The target is a surface-adhesin E family protein from Chromobacterium.

Target sequence: MKKALIACLLFASASTFAATWETTYYNVKQGYLFVDSESLNETAGTTKMWTLFAPSIPFDRLGEGYSYRKILHVINCKERTAAITKAVYYDLDNVAHDAKVDDSSAQVIVPDSENDFLWKYACKPEARKDLAIHTNNVSEFLAKQVQNTKQNIIQFQTQK

Starting minibinder sequence: MIYGFAEIKAKKGKKSITLLLFLDEKKKKQSPETVKKMVREGIDYILEYFPELTEDDITVEYEN

Folding the sequences together gives this model.
């Protein structure tokens, strides 16, 4: 009998869970913002994290043709700056497309902006429970978002 | 009743749009008062975006 089978069983209980999305805020005129709490990676005073944005009316910007997007943010806690280093757009069939980031330079965070919220989330770990809550239904929400986006885009394209 | 989702649907002629609300976004369903506010804001946003519509053109569907 191979001893390796016993060792594999001890670690085979490791999770098959997807990313852990936490709901941060809702604005009816913008949409929903989520943060992947397990993606946080702090190195040398900066924190990287993945966010997900699902717009309320995905067609409102004239045929961009996406249902939601994921963005890799880089937050400098001391300097209070934010940068975007990667963007992934999900189309009407839920297929991911990498987008070119034209400007990945750090920008000073505007008070009460989306980046100000992300700075608080990244840099104030003691406050995270008040800023965001683990959400189990995100995959179901995104499936509805894709279906809704597809229907909205098709109808407005045929009207124009 | 507290729901997981709501769809605010507007239709007039061949035009239609749906705004999706995530009512169970924080591991708990929103209070009835909060849901009413979220739905009212969504209806108002649709009417602002499509001023040719009226509230008679709008329905709200809830889902668990």
């Amino acid at each position: 009998m191979k001893k390796a089978l016993i060792a594999c069983l001890l670690f085979a209980s490791a999770s098959t869970f997807a990313a852990t999305w936490e709901t941060t805020y809702y604005n009816v005129k913008q949409g929903y913002l989520f943060v992947d709490s397990e993606s946080l990676n702090e190195t040398a005073g900066t924190t990287k994290m993945w966010t997900l944005f699902a717009p309320s009316i995905p067609f409102d910007r004239l045929g961009e043709g996406y249902s939601y997007r994921k963005i890799l943010h880089v937050i400098n806690c001391k300097e209070r700056t934010a940068a975007i280093t990667k963007a992934v757009y999900y189309d009407l069939d839920n297929v991911a497309h990498d987008a070119k980031v034209d400007d990945s330079s750090a920008q000073v965070i505007v008070p009460d902006s989306e980046n100000d919220f992300l700075w608080k989330y990244a840099c104030k770990p003691e406050a995270r429970k008040d800023l965001a809550i683990h959400t189990n239904n995100v995959s179901e929400f995104l499936a509805k978002q894709v279906q809704n986006t597809k229907q909205n885009i098709i109808q407005f394209q045929t009207q124009k | 009743m507290i729901y997981g989702f709501a769809e605010i649907k507007a239709k007039k002629g061949k035009k239609s749009i749906t705004l999706l609300l995530f009512l169970d976004e924080k591991k708990k369903k929103q209070s009835p008062e909060t849901v009413k506010k979220m739905v009212r804001e969504g209806i108002d946003y649709i009417l602002e975006y499509f001023p040719e519509l009226t509230e008679d053109d709008i329905t709200v569907e809830y889902e668990n």

Every structure and outcome here is a computed prediction, and none comes from an experiment.

## Variant 1: K14F, S16K, E48A and F50L

We begin with four mutations at once. The binder's loop residue Lys14 makes a backbone hydrogen bond to target Gln159, and Ser16, on its second strand, hydrogen-bonds to target Gln155. Its helical Glu48 forms a salt bridge with target Lys29, while Phe50, in a loop, rests against target Phe156.

The variant ranks worse, so the starting sequence remains our working design. The mutated binder cannot be placed reliably on the target, and we cannot tell which mutation is responsible.

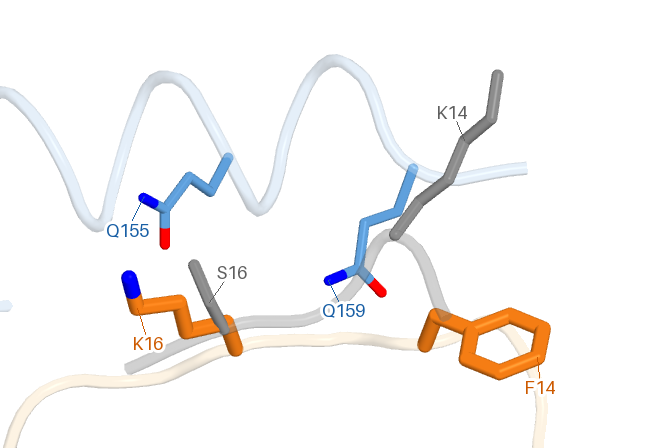
S16K and K14F near target Gln155 and Gln159, with old side chains gray, new ones orange and target residues blue. Throughout, dashed lines are the polar contacts of just the one model drawn; the text counts only contacts that most of the models share.

## Variant 2: K26F

Binder Lys26 sits in a loop against target Ile133, and here it becomes phenylalanine.

Predicted affinity rises, and K26F joins the working design. Yet the ring only grazes Ile133, and binder Glu25 loses its backbone hydrogen bond to target Thr135. The contacts do not explain the gain.

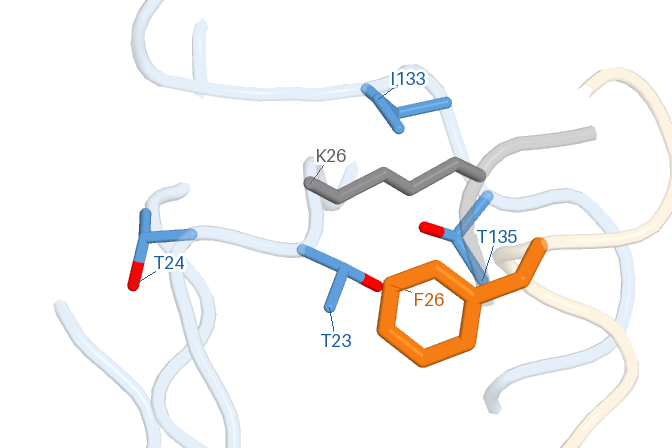
K26F with target Thr23, Thr24, Ile133 and Thr135.

## Variant 3: F22R

Now consider arginine in place of Phe22, on the binder's second strand. The phenylalanine makes a backbone hydrogen bond to target Tyr32 and nestles among target Tyr32, Phe34, Thr135, Asn137, Val138 and Phe141.

This mutation is expected to hurt, and we keep Phe22. Arginine retains the backbone bond and the aromatic neighbours, and adds a hydrogen bond to the backbone of target Asn136. It gives up packing against Thr135, Asn137 and Val138, however. A flexible, charged chain probably fills this largely nonpolar pocket poorly.

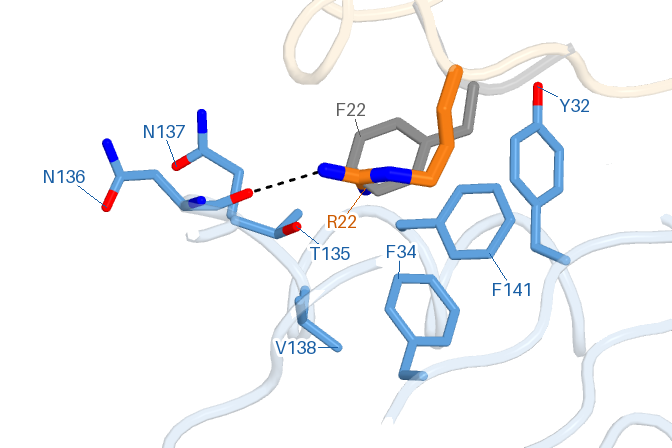
F22R among target Tyr32, Phe34, Asn136 and Phe141.

## Variant 4: F5E

On the binder's first strand, Phe5 lies against target Glu140, Phe141 and Lys144. What happens if it becomes glutamate?

Predicted affinity falls sharply, and the mutation is dropped. No dependable bound arrangement emerges. You might expect glutamate to pair with Lys144, but it would also approach Glu140 and remove a broad nonpolar surface from Phe141, which may matter more.

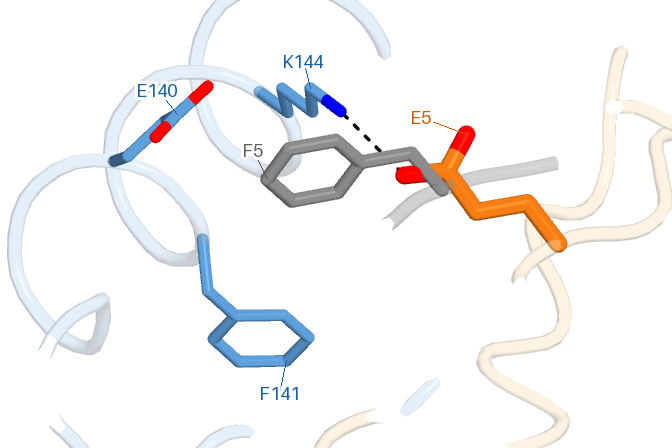
F5E beside target Glu140, Phe141 and Lys144.

## Variant 5: K15R, F22L, D24E and E63P

On the binder's second strand, Lys15 touches target Gln159 and makes a backbone hydrogen bond to it, while Phe22 fills its pocket. Loop residue Asp24 hydrogen-bonds to target Asn137. Glu63, on the third strand, forms a salt bridge with target Lys144.

The modelled interface deteriorates, so the working design stands. The binder shifts: Arg15 loses the backbone bond, Leu22 no longer reaches target Asn137 or Val138, and Pro63 cannot form the salt bridge, although Glu24 keeps its hydrogen bond. Any of these losses could contribute.

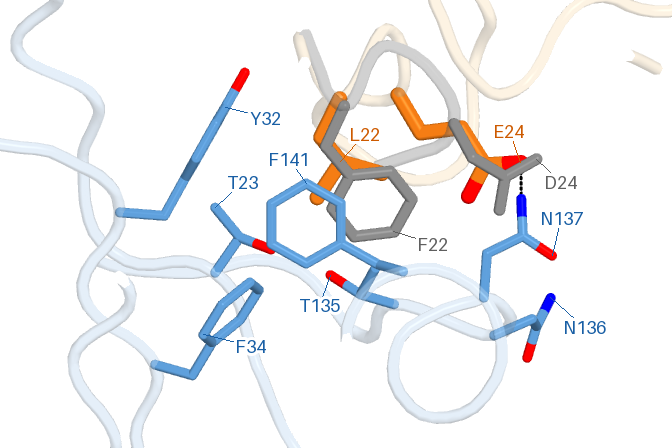
F22L and D24E with target Tyr32, Phe34, Asn137 and Phe141.

## Variant 6: E63K

Binder Glu63 pairs with target Lys144 but also sits near the like charge of target Glu140. Lysine reverses the charge at this position.

The reversal ranks worse and is set aside. Lys63 finds no lasting partner, and binder Lys14 loses its backbone bond to target Gln159. The existing salt bridge seems worth more than relief from the nearby repulsion.

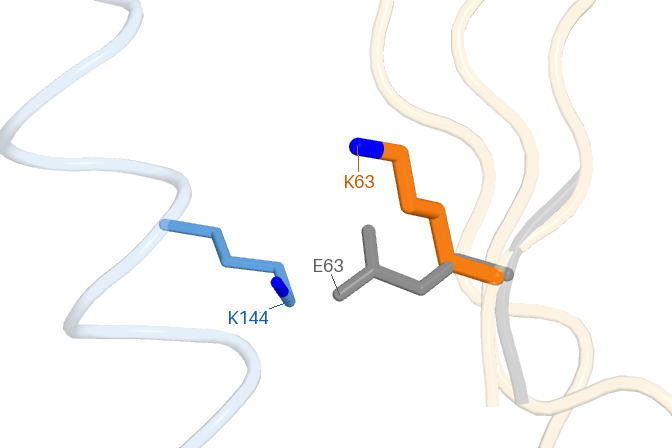
E63K near target Lys144.

## Variant 7: K14L, L20R, Y45F and I46V

Binder Lys14 bonds to target Gln159, and Leu20, on the second strand, leans on target Phe141 and Lys144. In the binder's helix, Tyr45 contacts target Val28, Lys29 and Phe59 and hydrogen-bonds to the backbone of target Ile57. Its neighbour Ile46 just brushes Phe59.

Together these mutations are expected to hurt badly, and none is kept. The binder moves, with Leu14 and Arg20 making only glancing contacts and Val46 none that persist. Phe45, lacking the hydroxyl, loses the hydrogen bond. Putting arginine beside target Lys144 is a plausible cost, but this variant does not isolate it.

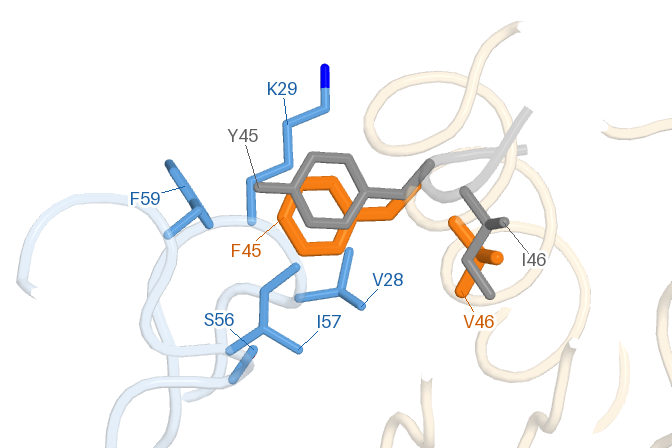
Y45F and I46V with target Val28, Lys29, Ser56, Ile57 and Phe59.

## Variant 8: F22M

We return to binder Phe22, in its aromatic pocket, and substitute methionine, which is nonpolar and flexible.

Predicted affinity falls, so phenylalanine stays. Met22 keeps the backbone bond and much of the packing but, like leucine, misses target Asn137 and Val138. Being hydrophobic is apparently insufficient here without the breadth of a ring.

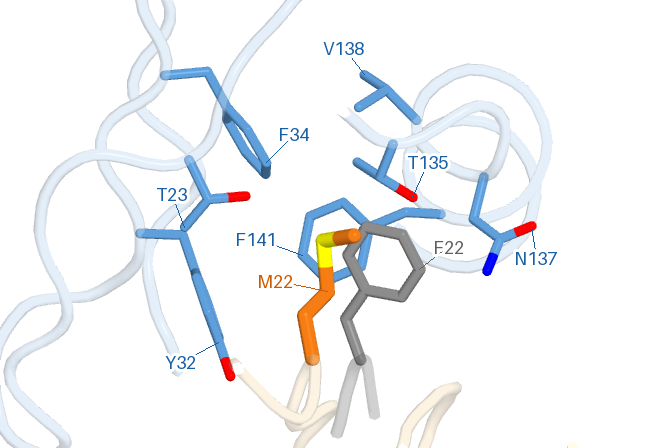
F22M among target Tyr32, Phe34, Asn137, Val138 and Phe141.

## Variant 9: L19F, F22Q, K29S and M38A

Alongside the pocket residue Phe22, three other binder positions change. Leu19, on the second strand, lightly touches target Val28, Ser56 and Asn148. The binder's own Lys29, in a loop, meets target Ile133, and its helical Met38 meets target Tyr26.

This combination ranks worse and is discarded. Phe19 reaches target Ile57, but Ser29 and Ala38 lose touch with the target. Gln22 hydrogen-bonds to target Asn137 while surrendering Phe34, Thr135 and Val138. Lost packing may outweigh the gains, though we cannot assign the cost to one mutation.

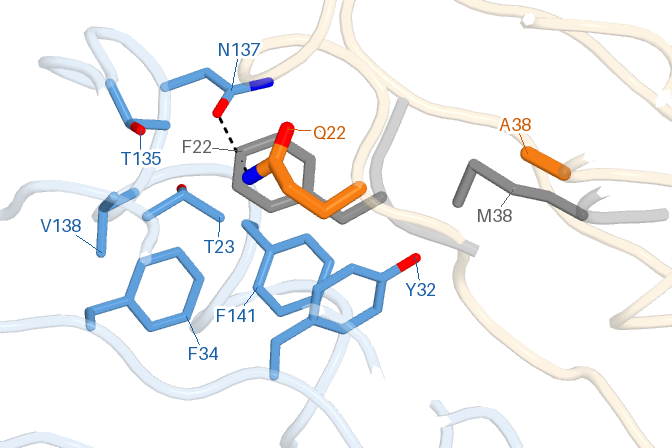
F22Q and M38A, with target residues including Tyr32, Phe34, Asn137 and Phe141.

## Variant 10: F5R

Here binder Phe5, which rests on target Glu140, Phe141 and Lys144, becomes positively charged arginine.

The variant ranks far worse, and Phe5 remains. Once again there is no trustworthy placement of the binder. Since both charges fare so poorly, this patch probably favors a nonpolar ring against Phe141 and the carbon stems of its charged neighbours.

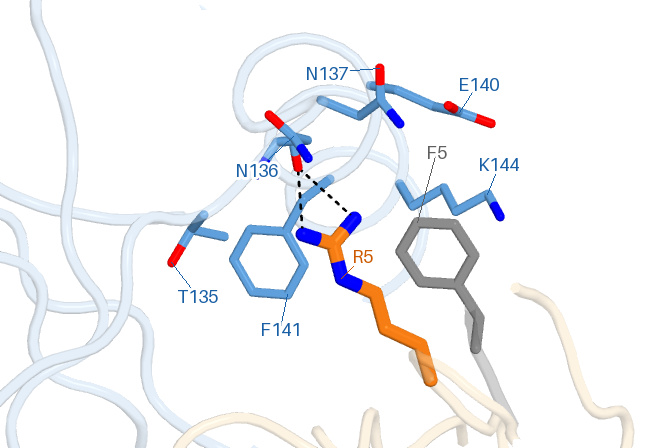
F5R near target Asn137, Glu140, Phe141 and Lys144.

## Variant 11: S16G

Binder Ser16 hydrogen-bonds to target Gln155 from the second strand. Glycine removes its small side chain altogether.

Predicted affinity falls steeply, and we retain serine. The bound structure is too uncertain for us to read its contacts. Losing the hydroxyl could be responsible, and glycine's flexibility might also loosen the strand.

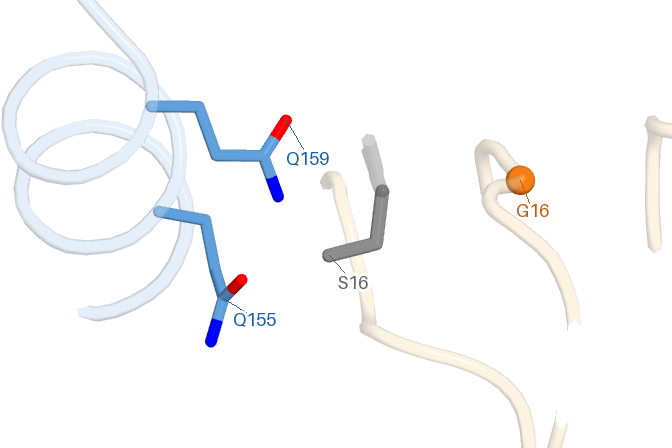
S16G, laid onto the working design's pose, with target Gln155 and Gln159.

## Variant 12: E25A

In the binder loop after the second strand, Glu25 lies against target Thr23. This mutation trims it to alanine.

The modelled interface improves, and E25A is carried forward with K26F. Ala25 makes a backbone hydrogen bond to Thr23 and contacts both it and target Tyr32. Binder Phe26 now meets Thr23 too, and Leu20 reaches target Gln145. A small, neutral residue may let the loop settle closer.

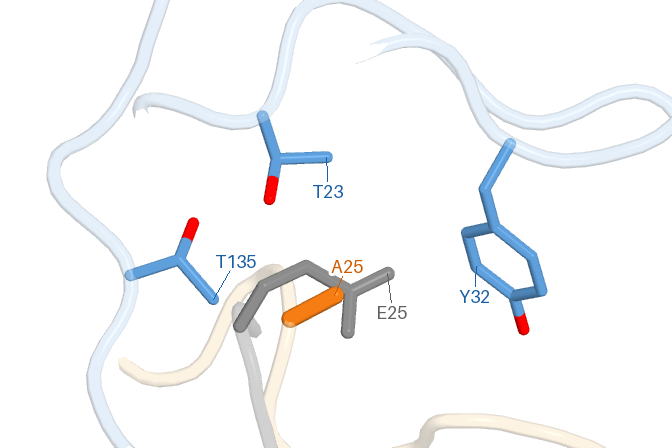
E25A beside target Thr23, Tyr32 and Thr135.

## Variant 13: F22W

Binder Phe22 still sits among target Tyr32, Phe34, Phe141 and their neighbours. Tryptophan puts a larger aromatic group there.

The exchange is expected to hurt and is not adopted. Trp22 touches all the same residues, but binder Thr18 loses its backbone hydrogen bond to target Asn148. That bond also disappears with methionine, so bulk alone is not the explanation. Perhaps phenylalanine's particular shape seats the strand best.

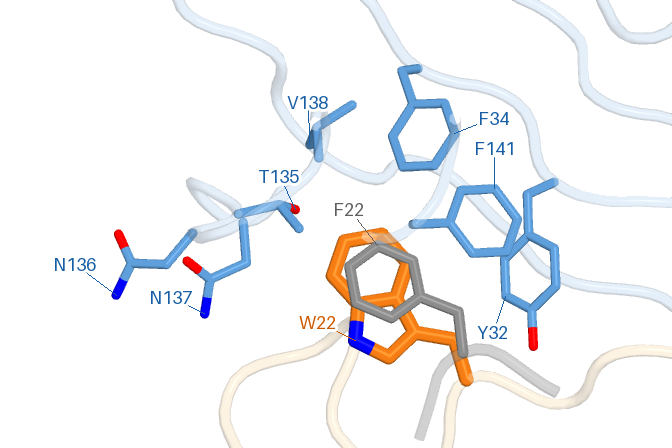
F22W among target Tyr32, Phe34, Thr135, Val138 and Phe141.

## Variant 14: E41Q

On the binder's helix, Glu41 touches target Val28. Glutamine keeps its shape and removes its charge.

Predicted affinity is essentially unchanged, as is the working design. Gln41 still meets Val28, although binder Ile17 and Leu19 lose contact with target Phe59 and Ile57, respectively. The charge appears to matter little.

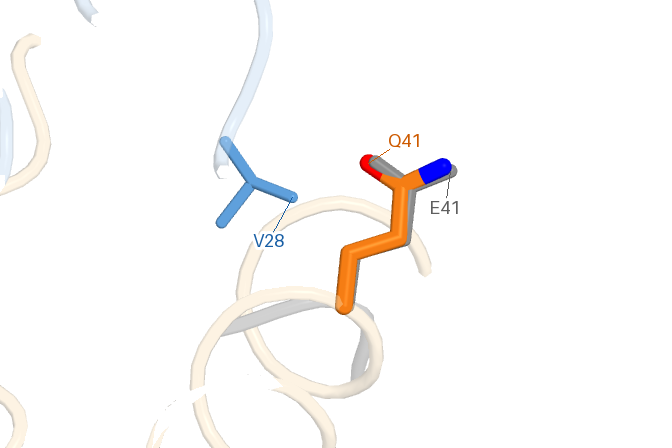
E41Q next to target Val28.

## Variant 15: E41L

Now leucine replaces the same binder Glu41, giving target Val28 a nonpolar neighbour.

This ranks about the same, and glutamate stays. Leu41 only skims Val28. Elsewhere, binder Met38 loses target Tyr26, while Ser16 and Phe26 gain packing against target Gln155 and Thr24. Position 41 seems tolerant, with little to gain from hydrophobicity.

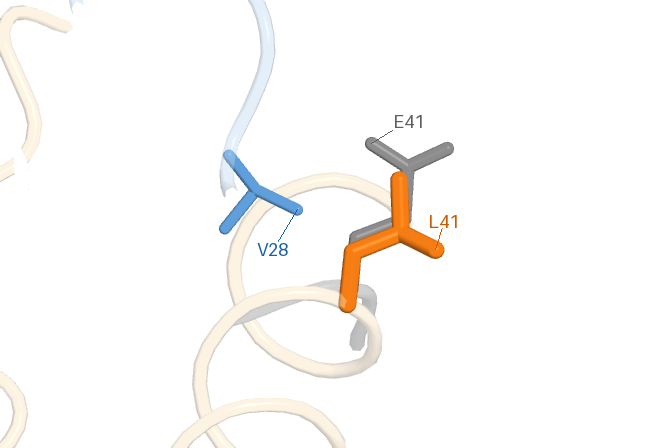
E41L next to target Val28.

## Variant 16: G4K, K15R, I17L and L53A

Binder Gly4, on the first strand, and Leu53, in a loop, have no stable contact with the target. On the second strand, Lys15 touches target Gln159, and Ile17 lies against target Ile57, Phe59 and Phe156.

Predicted affinity rises greatly, and all four mutations enter the working design. Lys4 forms a salt bridge with target Glu140. Arg15 hydrogen-bonds to the backbone of target Phe156 and lies along Phe156, Gln159 and Lys160. Leu17 meets target Phe59, Asn152 and Phe156, while Ala53 remains without a partner. Binder Ser16 also gains a backbone-to-backbone bond with target Gln155.

The new charge pair and a better-seated strand are likely contributors, but no single mutation can take the credit. Recall that K15R also appears in variant 5, which ranks worse.

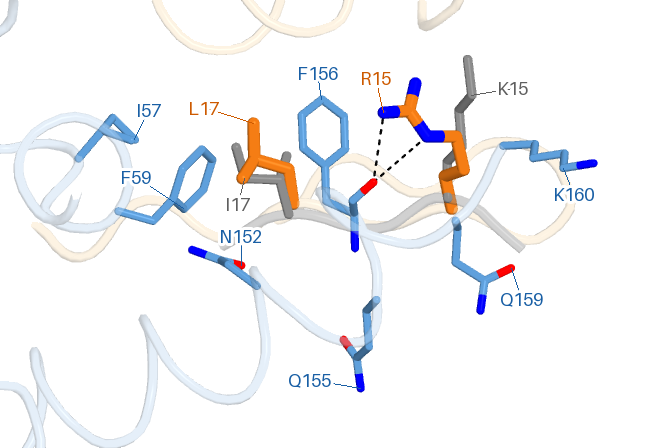
I17L and K15R with target Phe59, Asn152, Phe156, Gln159 and Lys160.

## What the predictions favor

The best design overall carries G4K, K15R, I17L, E25A, K26F and L53A. It ranks far better than the start, and its interface is predicted with confidence.

Final sequence: MIYKFAEIKAKKGKRSLTLLLFLDAFKKKQSPETVKKMVREGIDYILEYFPEATEDDITVEYEN

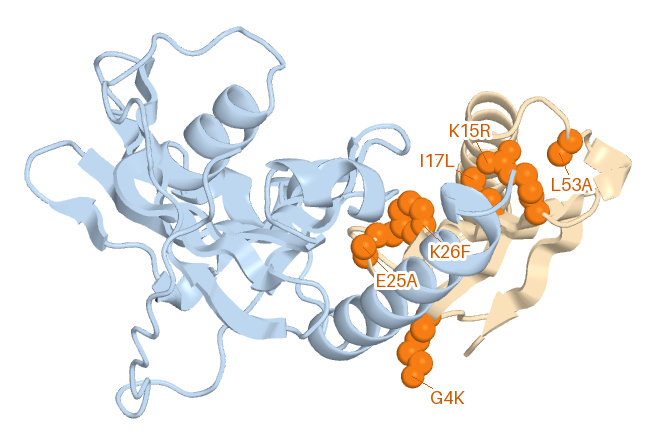
The whole final complex, with the target pale blue, the binder pale orange and side chains that differ from the start as orange spheres.

So what does this target want? The predictions favor phenylalanine at binder positions 5 and 22, both touching target Phe141. Either charge at position 5 is very costly, and at 22 even methionine and tryptophan fall short.

The binder's second strand carries much of the remaining interface. The favored design has Ser16 hydrogen-bonding to target Gln155, Thr18 making backbone bonds to target Asn148 and Asn152, and nonpolar side chains at 17 and 20. From the helix, Tyr45 and Tyr49 cover the target around Ile57, while position 41 tolerates both replacements tried.

Around that core, the predictions favor a small alanine at 25, phenylalanine over lysine at 26, and glutamate at 63 facing target Lys144. Lys4, Arg15, Leu17 and Ala53 are supported as a group. The predictions argue against glycine at 16, reversing the charge at 63, and trading either central phenylalanine for a charged side chain, even when a polar partner lies nearby.